Biochemist: Our target is the 16S rRNA methyltransferase RsmD from Pseudomonadota: MSVKIISGLYRGRNLETPEYKGDESPVRPTKSRVREAGFNMLFARTDFADKLCLDLYCGSGAAGIEILSRGAEKVHFVDTDITWARKNAEHCKIPAEQWLSHRSDVLNFTTPDTVDIVFADPPYGQGLAEKTLEHKEQYGQTGTLWLLEVESRLDIDPEAFGFDLLKTKKYGKSTLYLLEQK

The starting design is a 68-residue minibinder: MDPEYRRRYEEKRRIFREFKEAEDAVDENPSEESERRLREVFERLNAAFLKYYAAYQADKRRRARARQ

Computed backbone of the complex, before any changes:
Amino acid sequence: MSVKIISGLYRGRNLETPEYKGDESPVRPTKSRVREAGFNMLFARTDFADKLCLDLYCGSGAAGIEILSRGAEKVHFVDTDITWARKNAEHCKIPAEQWLSHRSDVLNFTTPDTVDIVFADPPYGQGLAEKTLEHKEQYGQTGTLWLLEVESRLDIDPEAFGFDLLKTKKYGKSTLYLLEQK
Amino acid sequence: MDPEYRRRYEEKRRIFREFKEAEDAVDENPSEESERRLREVFERLNAAFLKYYAAYQADKRRRARARQ
Repeated sequence: MSVKIISGLYRGRNLETPEYKGDESPVRPTKSRVREAGFNMLFARTDFADKLCLDLYCGSGAAGIEILSRGAEKVHFVDTDITWARKNAEHCKIPAEQWLSHRSDVLNFTTPDTVDIVFADPPYGQGLAEKTLEHKEQYGQTGTLWLLEVESRLDIDPEAFGFDLLKTKKYGKSTLYLLEQK
Repeated sequence: MDPEYRRRYEEKRRIFREFKEAEDAVDENPSEESERRLREVFERLNAAFLKYYAAYQADKRRRARARQ
């Protein structure tokens, strides 16, 4: 089972994904379709060259590696388990100066850089999407673009958290939000 | 901005718009023809990205040397 980089410098590279207790895998084929749609929405607003990016709840690092493949300057991977993101970045042979990994609870993490783009794919069902938006000043500043993926049943109002909602689209159980931080 | 970098950036953006149109066409009317067109445009977009990225890197190096 693999997640594949869709476009760019590392197109076609397979990423390893976390194993879970029992027989279930978190990897879902529809996630690739959702990720592609998110990058298309984001690319309509900005190019990726010279951009510093933050991959919150990074898991395998798929979002961060994809944007590096599409020409981003640097990615910070943040998760309580950064094992797979590190392995995948190394397997893709991404230059070491283009990425850093941070084993941290996302809500306790503050970025060391001025960040242009934030990806956030918080685990479902724990209020983490709202909390992450509430803590936006830890991750970005006015003008930072966010690609937020949440469960579709979550009724969230990003404008109440100080974001401009640029675009949203539902993909079955997942909904994507493209936001600009105010 | 370096003229080659600007030219490649604009070409990439133009092909991206064609790609979005091809995606929309498949969404509206999935067929062998519309999907073939999407694949063709996707390959052109990837090729355009590679040329753009090379120009971006060259421009970046020139600007870095100019600061020294």

How does it sit?

Structural biologist: Its first helix lies against the target's Asn40, Phe43 and Ala44, while the second covers target loops around Gly8, Asp50 and Gly71. All structures and binding verdicts here are computed, not measured.

Biochemist: Binder Lys12 touches target Phe43, Glu43 pairs with target Arg11, and Tyr56 meets target Ala49 and Asp50. Would binding be better or worse after Lys12Ala + Glu43Asp + Tyr56Phe?

Structural biologist: Far worse, by prediction, with no reliable pose. Shortening the acid and removing the hydroxyl may cost polar contacts, but no mutation is isolated.

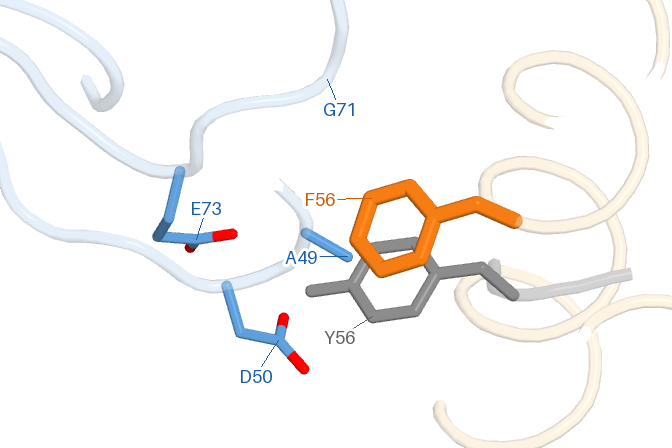
Tyr56Phe near target Ala49 and Asp50, with the old side chain gray, the new orange and target residues blue. Dashes in these pictures mark polar contacts in a single prediction; the description keeps to bonds found in a majority of the models.

Biochemist: Binder Phe49 rests on target Gly8, Leu9, Arg70 and Gly71. Does Glu43Lys + Phe49Tyr + Tyr56Phe make the binder less sticky?

Structural biologist: Yes, much less in the model, which cannot place it confidently. Lys43 might repel target Arg11, though the other mutations could contribute.

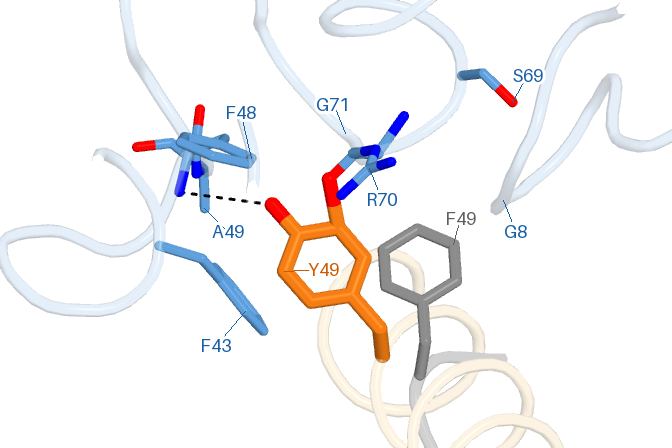
Phe49Tyr near target Gly8, Arg70 and Gly71.

Biochemist: Binder Phe16 leans on target Asn40, Phe43 and Ala44. How does Phe16His fare against the starting design?

Structural biologist: It is predicted to fare better and becomes the incumbent. His16 touches target Asp47 and hydrogen-bonds to the target's Phe43 backbone, which phenylalanine's ring cannot do. Some neighbouring contacts disappear, but binder Glu23 and Asp27 gain salt bridges to target Lys169 and Lys167, probably helping too.

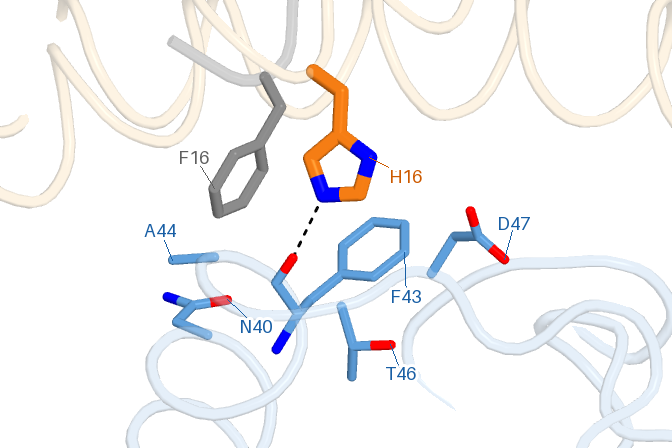
Phe16His beside target Phe43 and Asp47.

Biochemist: Binder Phe42 now covers target Ile6 and Ser7. Does Phe42Asp favour or disfavour binding?

Structural biologist: It strongly disfavours predicted binding. The aspartate pairs with target Arg11 but approaches target Glu36, so repulsion and lost packing probably outweigh the salt bridge.

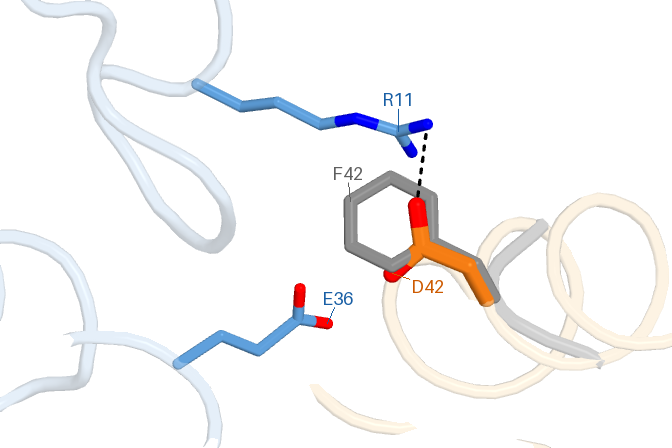
Phe42Asp near target Arg11 and Glu36, with the old binder laid onto the new pose.

Biochemist: Binder Lys20 touches target Ala44. Would Lys20Glu bind less well than the incumbent?

Structural biologist: Yes, it is expected to bind far less well. Glutamate still touches that alanine, so the contacts don't explain the drop.

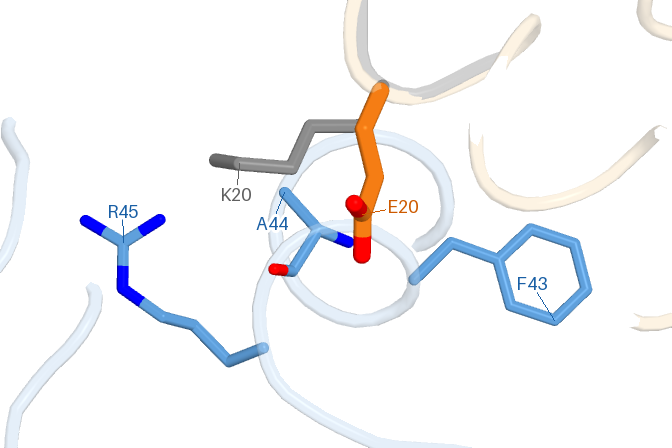
Lys20Glu beside target Ala44.

Biochemist: Binder Asn46 hydrogen-bonds to the target's Ser7 and Gly8 backbone. What is your verdict on Asn46Leu?

Structural biologist: Unfavourable; computed binding falls steeply, leaving no trustworthy pose. Leucine's side chain cannot make those hydrogen bonds, a likely cause.

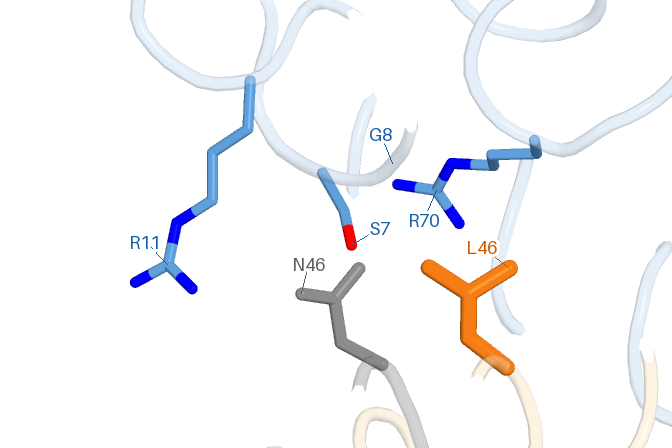
Asn46Leu near target Ser7 and Gly8.

Biochemist: Binder Phe42 meets target Ile6 and Ser7, Leu45 touches target Phe43, and Tyr56 hydrogen-bonds to target Asp50. Better or worse after Phe42Tyr + Leu45Lys + Tyr56Gln?

Structural biologist: Far worse, the prediction says, and the placement is uncertain. Putting a charge against the target's Phe43 ring is one plausible culprit.

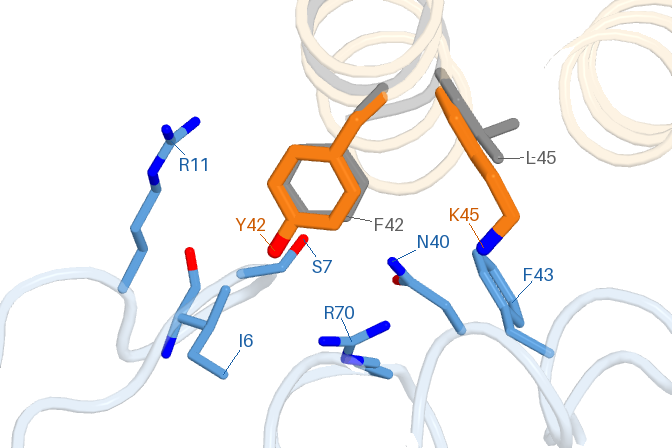
Phe42Tyr + Leu45Lys near target Ser7 and Phe43, with the variant laid onto the earlier pose.

Biochemist: Binder Phe49 still spans target Gly8, Leu9, Arg70 and Gly71. Is the Phe49Leu variant less sticky?

Structural biologist: Yes, modelled binding is much weaker. Leucine retains only target Arg70, suggesting that it fills the space between those loops poorly.

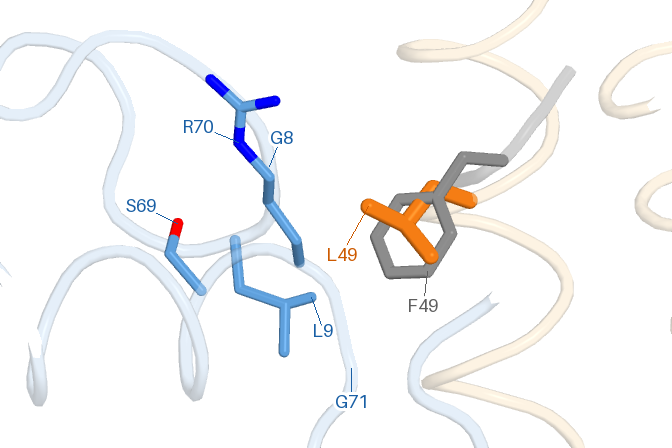
Phe49Leu among target Gly8, Leu9 and Arg70.

Biochemist: Binder Lys12 now pairs with target Asp47, and Lys60 with target Glu73. How does Lys12Arg + Phe42Asn + Lys60Asn fare?

Structural biologist: It is predicted to fare worse. Arg12 keeps its salt bridge, Asn60 loses contact, and Asn42 merely grazes target Asn40. Losing either the ring or the Lys60 pairing could be responsible.

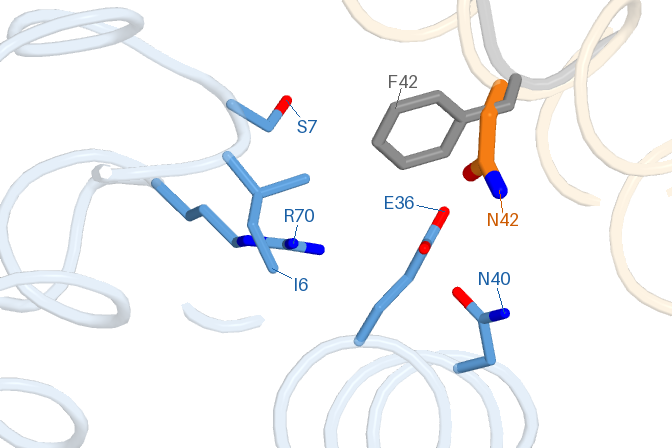
Phe42Asn near target Ile6, Ser7 and Asn40.

Biochemist: Binder His16 engages target Phe43 and Asp47. Does His16Asn favour or disfavour binding?

Structural biologist: It disfavours binding in the model. Asparagine only brushes target Phe43 and Ala44, and the backbone hydrogen bond disappears. Polarity seems insufficient without histidine's reach and shape.

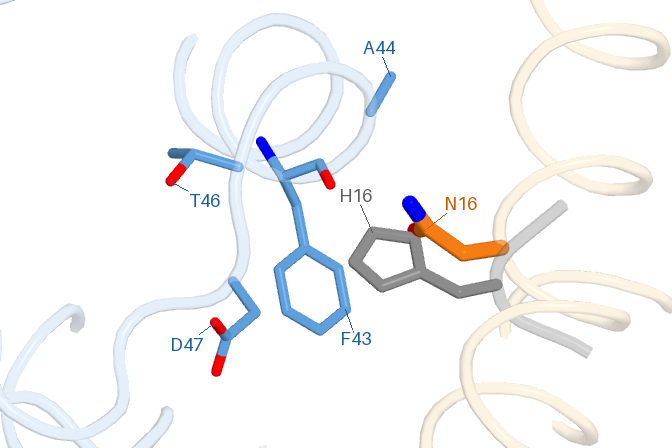
His16Asn beside target Phe43 and Ala44.

Biochemist: Binder Tyr53 lies on target Leu9 and Gly71. Would Tyr53His bind less well?

Structural biologist: No, it is expected to bind better, and joins the incumbent. His53 keeps target Leu9, and binder Phe42 gains target Arg70, while binder Tyr56 and Lys60 lose their polar contacts. That exchange doesn't clearly explain the gain.

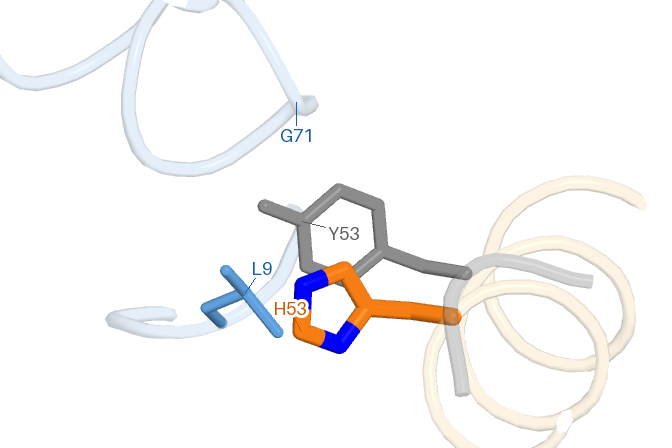
Tyr53His near target Leu9 and Gly71.

Biochemist: Binder Lys20 touches target Ala44, while Glu23 meets target Asn40, Ala44 and Lys169. Your verdict on Lys20Ser + Glu23Tyr?

Structural biologist: Favourable; predicted binding rises, and both are kept. Ser20 hydrogen-bonds to the target's Ala44 backbone, and Tyr23 trades the salt bridge for packing against target Met41. Either could improve the fit along this target helix.

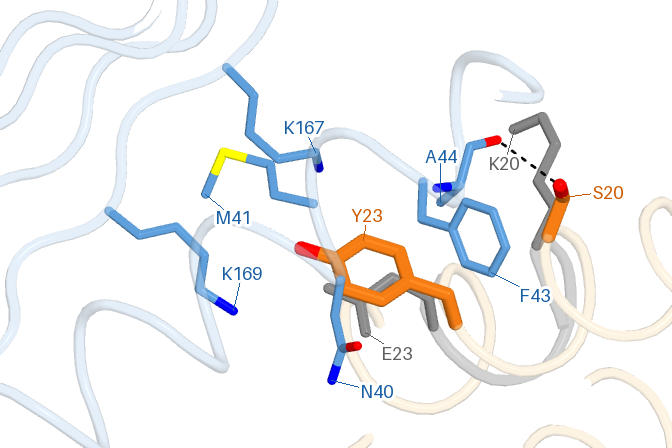
Lys20Ser + Glu23Tyr near target Asn40, Met41 and Ala44.

Biochemist: Binder Leu38 and Tyr56 currently lack stable contacts, while Asn46 bonds to target Ser7 and Gly8. Better or worse after Leu38Phe + Asn46Glu + Tyr56Lys?

Structural biologist: Better, by prediction, so all three enter the incumbent. Glu46 preserves the hydrogen bonds and adds a salt bridge to target Arg11, Phe38 reaches target Asn40, and Lys56 pairs with target Asp50. Complementary charges plausibly help, but the credit can't be divided.

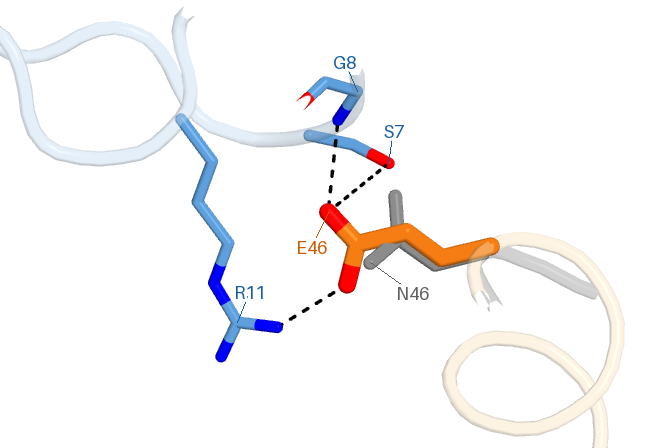
Asn46Glu beside target Ser7, Gly8 and Arg11.

Biochemist: Binder Lys60 now has no lasting partner. Does Lys60Glu make the binder less sticky?

Structural biologist: No, about equally sticky in the model, presumably because glutamate doesn't engage the target either. The incumbent stays.

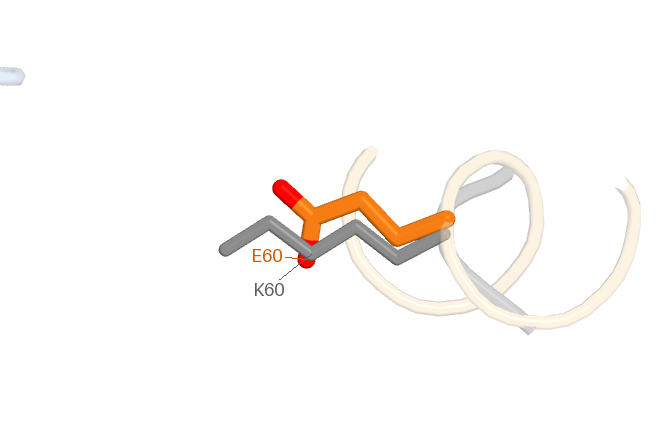
Lys60Glu, with no target residue close enough to draw.

Biochemist: Binder Arg13 has no steady partner either, while Phe49 holds target Gly8, Leu9, Arg70 and Gly71. How does Arg13Lys + Phe49Ile fare?

Structural biologist: About equally, by prediction, so neither is adopted. Ile49 touches target Leu9, Phe43 and Arg70, and binder His16 and Tyr52 gain contacts. Isoleucine's branching may fit where leucine's doesn't, though Arg13Lys clouds that comparison.

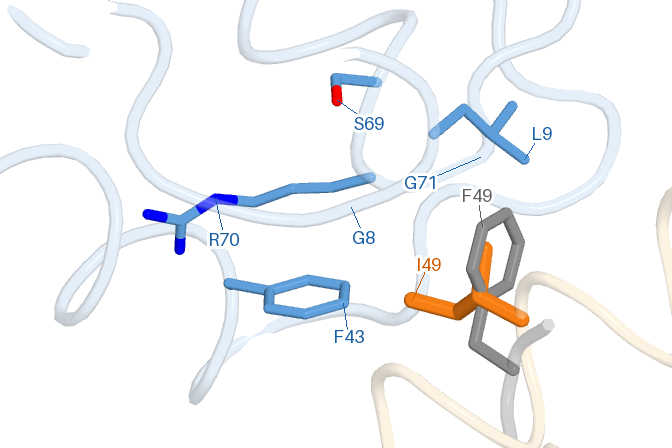
Phe49Ile among target Leu9, Phe43 and Arg70.

Biochemist: Which design comes out best overall?

Structural biologist: The one carrying Phe16His + Lys20Ser + Glu23Tyr + Leu38Phe + Asn46Glu + Tyr53His + Tyr56Lys. It has a confidently modelled interface and is predicted to bind far better than the start: MDPEYRRRYEEKRRIHREFSEAYDAVDENPSEESERRFREVFERLEAAFLKYHAAKQADKRRRARARQ

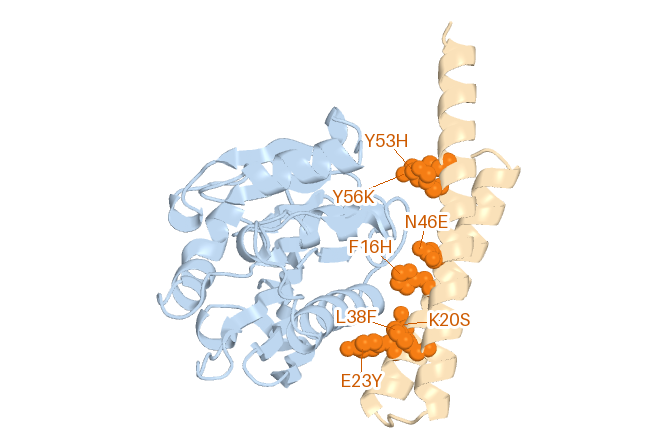
The final complex, with the target pale blue, the binder pale orange and mutated side chains as orange spheres.

Biochemist: So what does this target want from a binder?

Structural biologist: On the binder's first helix, the predictions favour histidine at 16 and, as a pair, serine at 20 and tyrosine at 23, supplying backbone hydrogen bonds and packing around target Phe43 and Ala44. On the second, they favour phenylalanine at 42, a hydrogen-bonding side chain at 46, phenylalanine or perhaps isoleucine at 49, and histidine at 53. Binder Phe19 and Leu45 give target Phe43 a hydrophobic cover.

Around that core, binder acids at 43 and 46 meet target Arg11, Asp27 meets target Lys167 and Lys169, and lysines at 12 and 56 meet target Asp47 and Asp50. The predictions argue against acids at binder positions 20 and 42, leucine at 46 or 49, and asparagine at 16.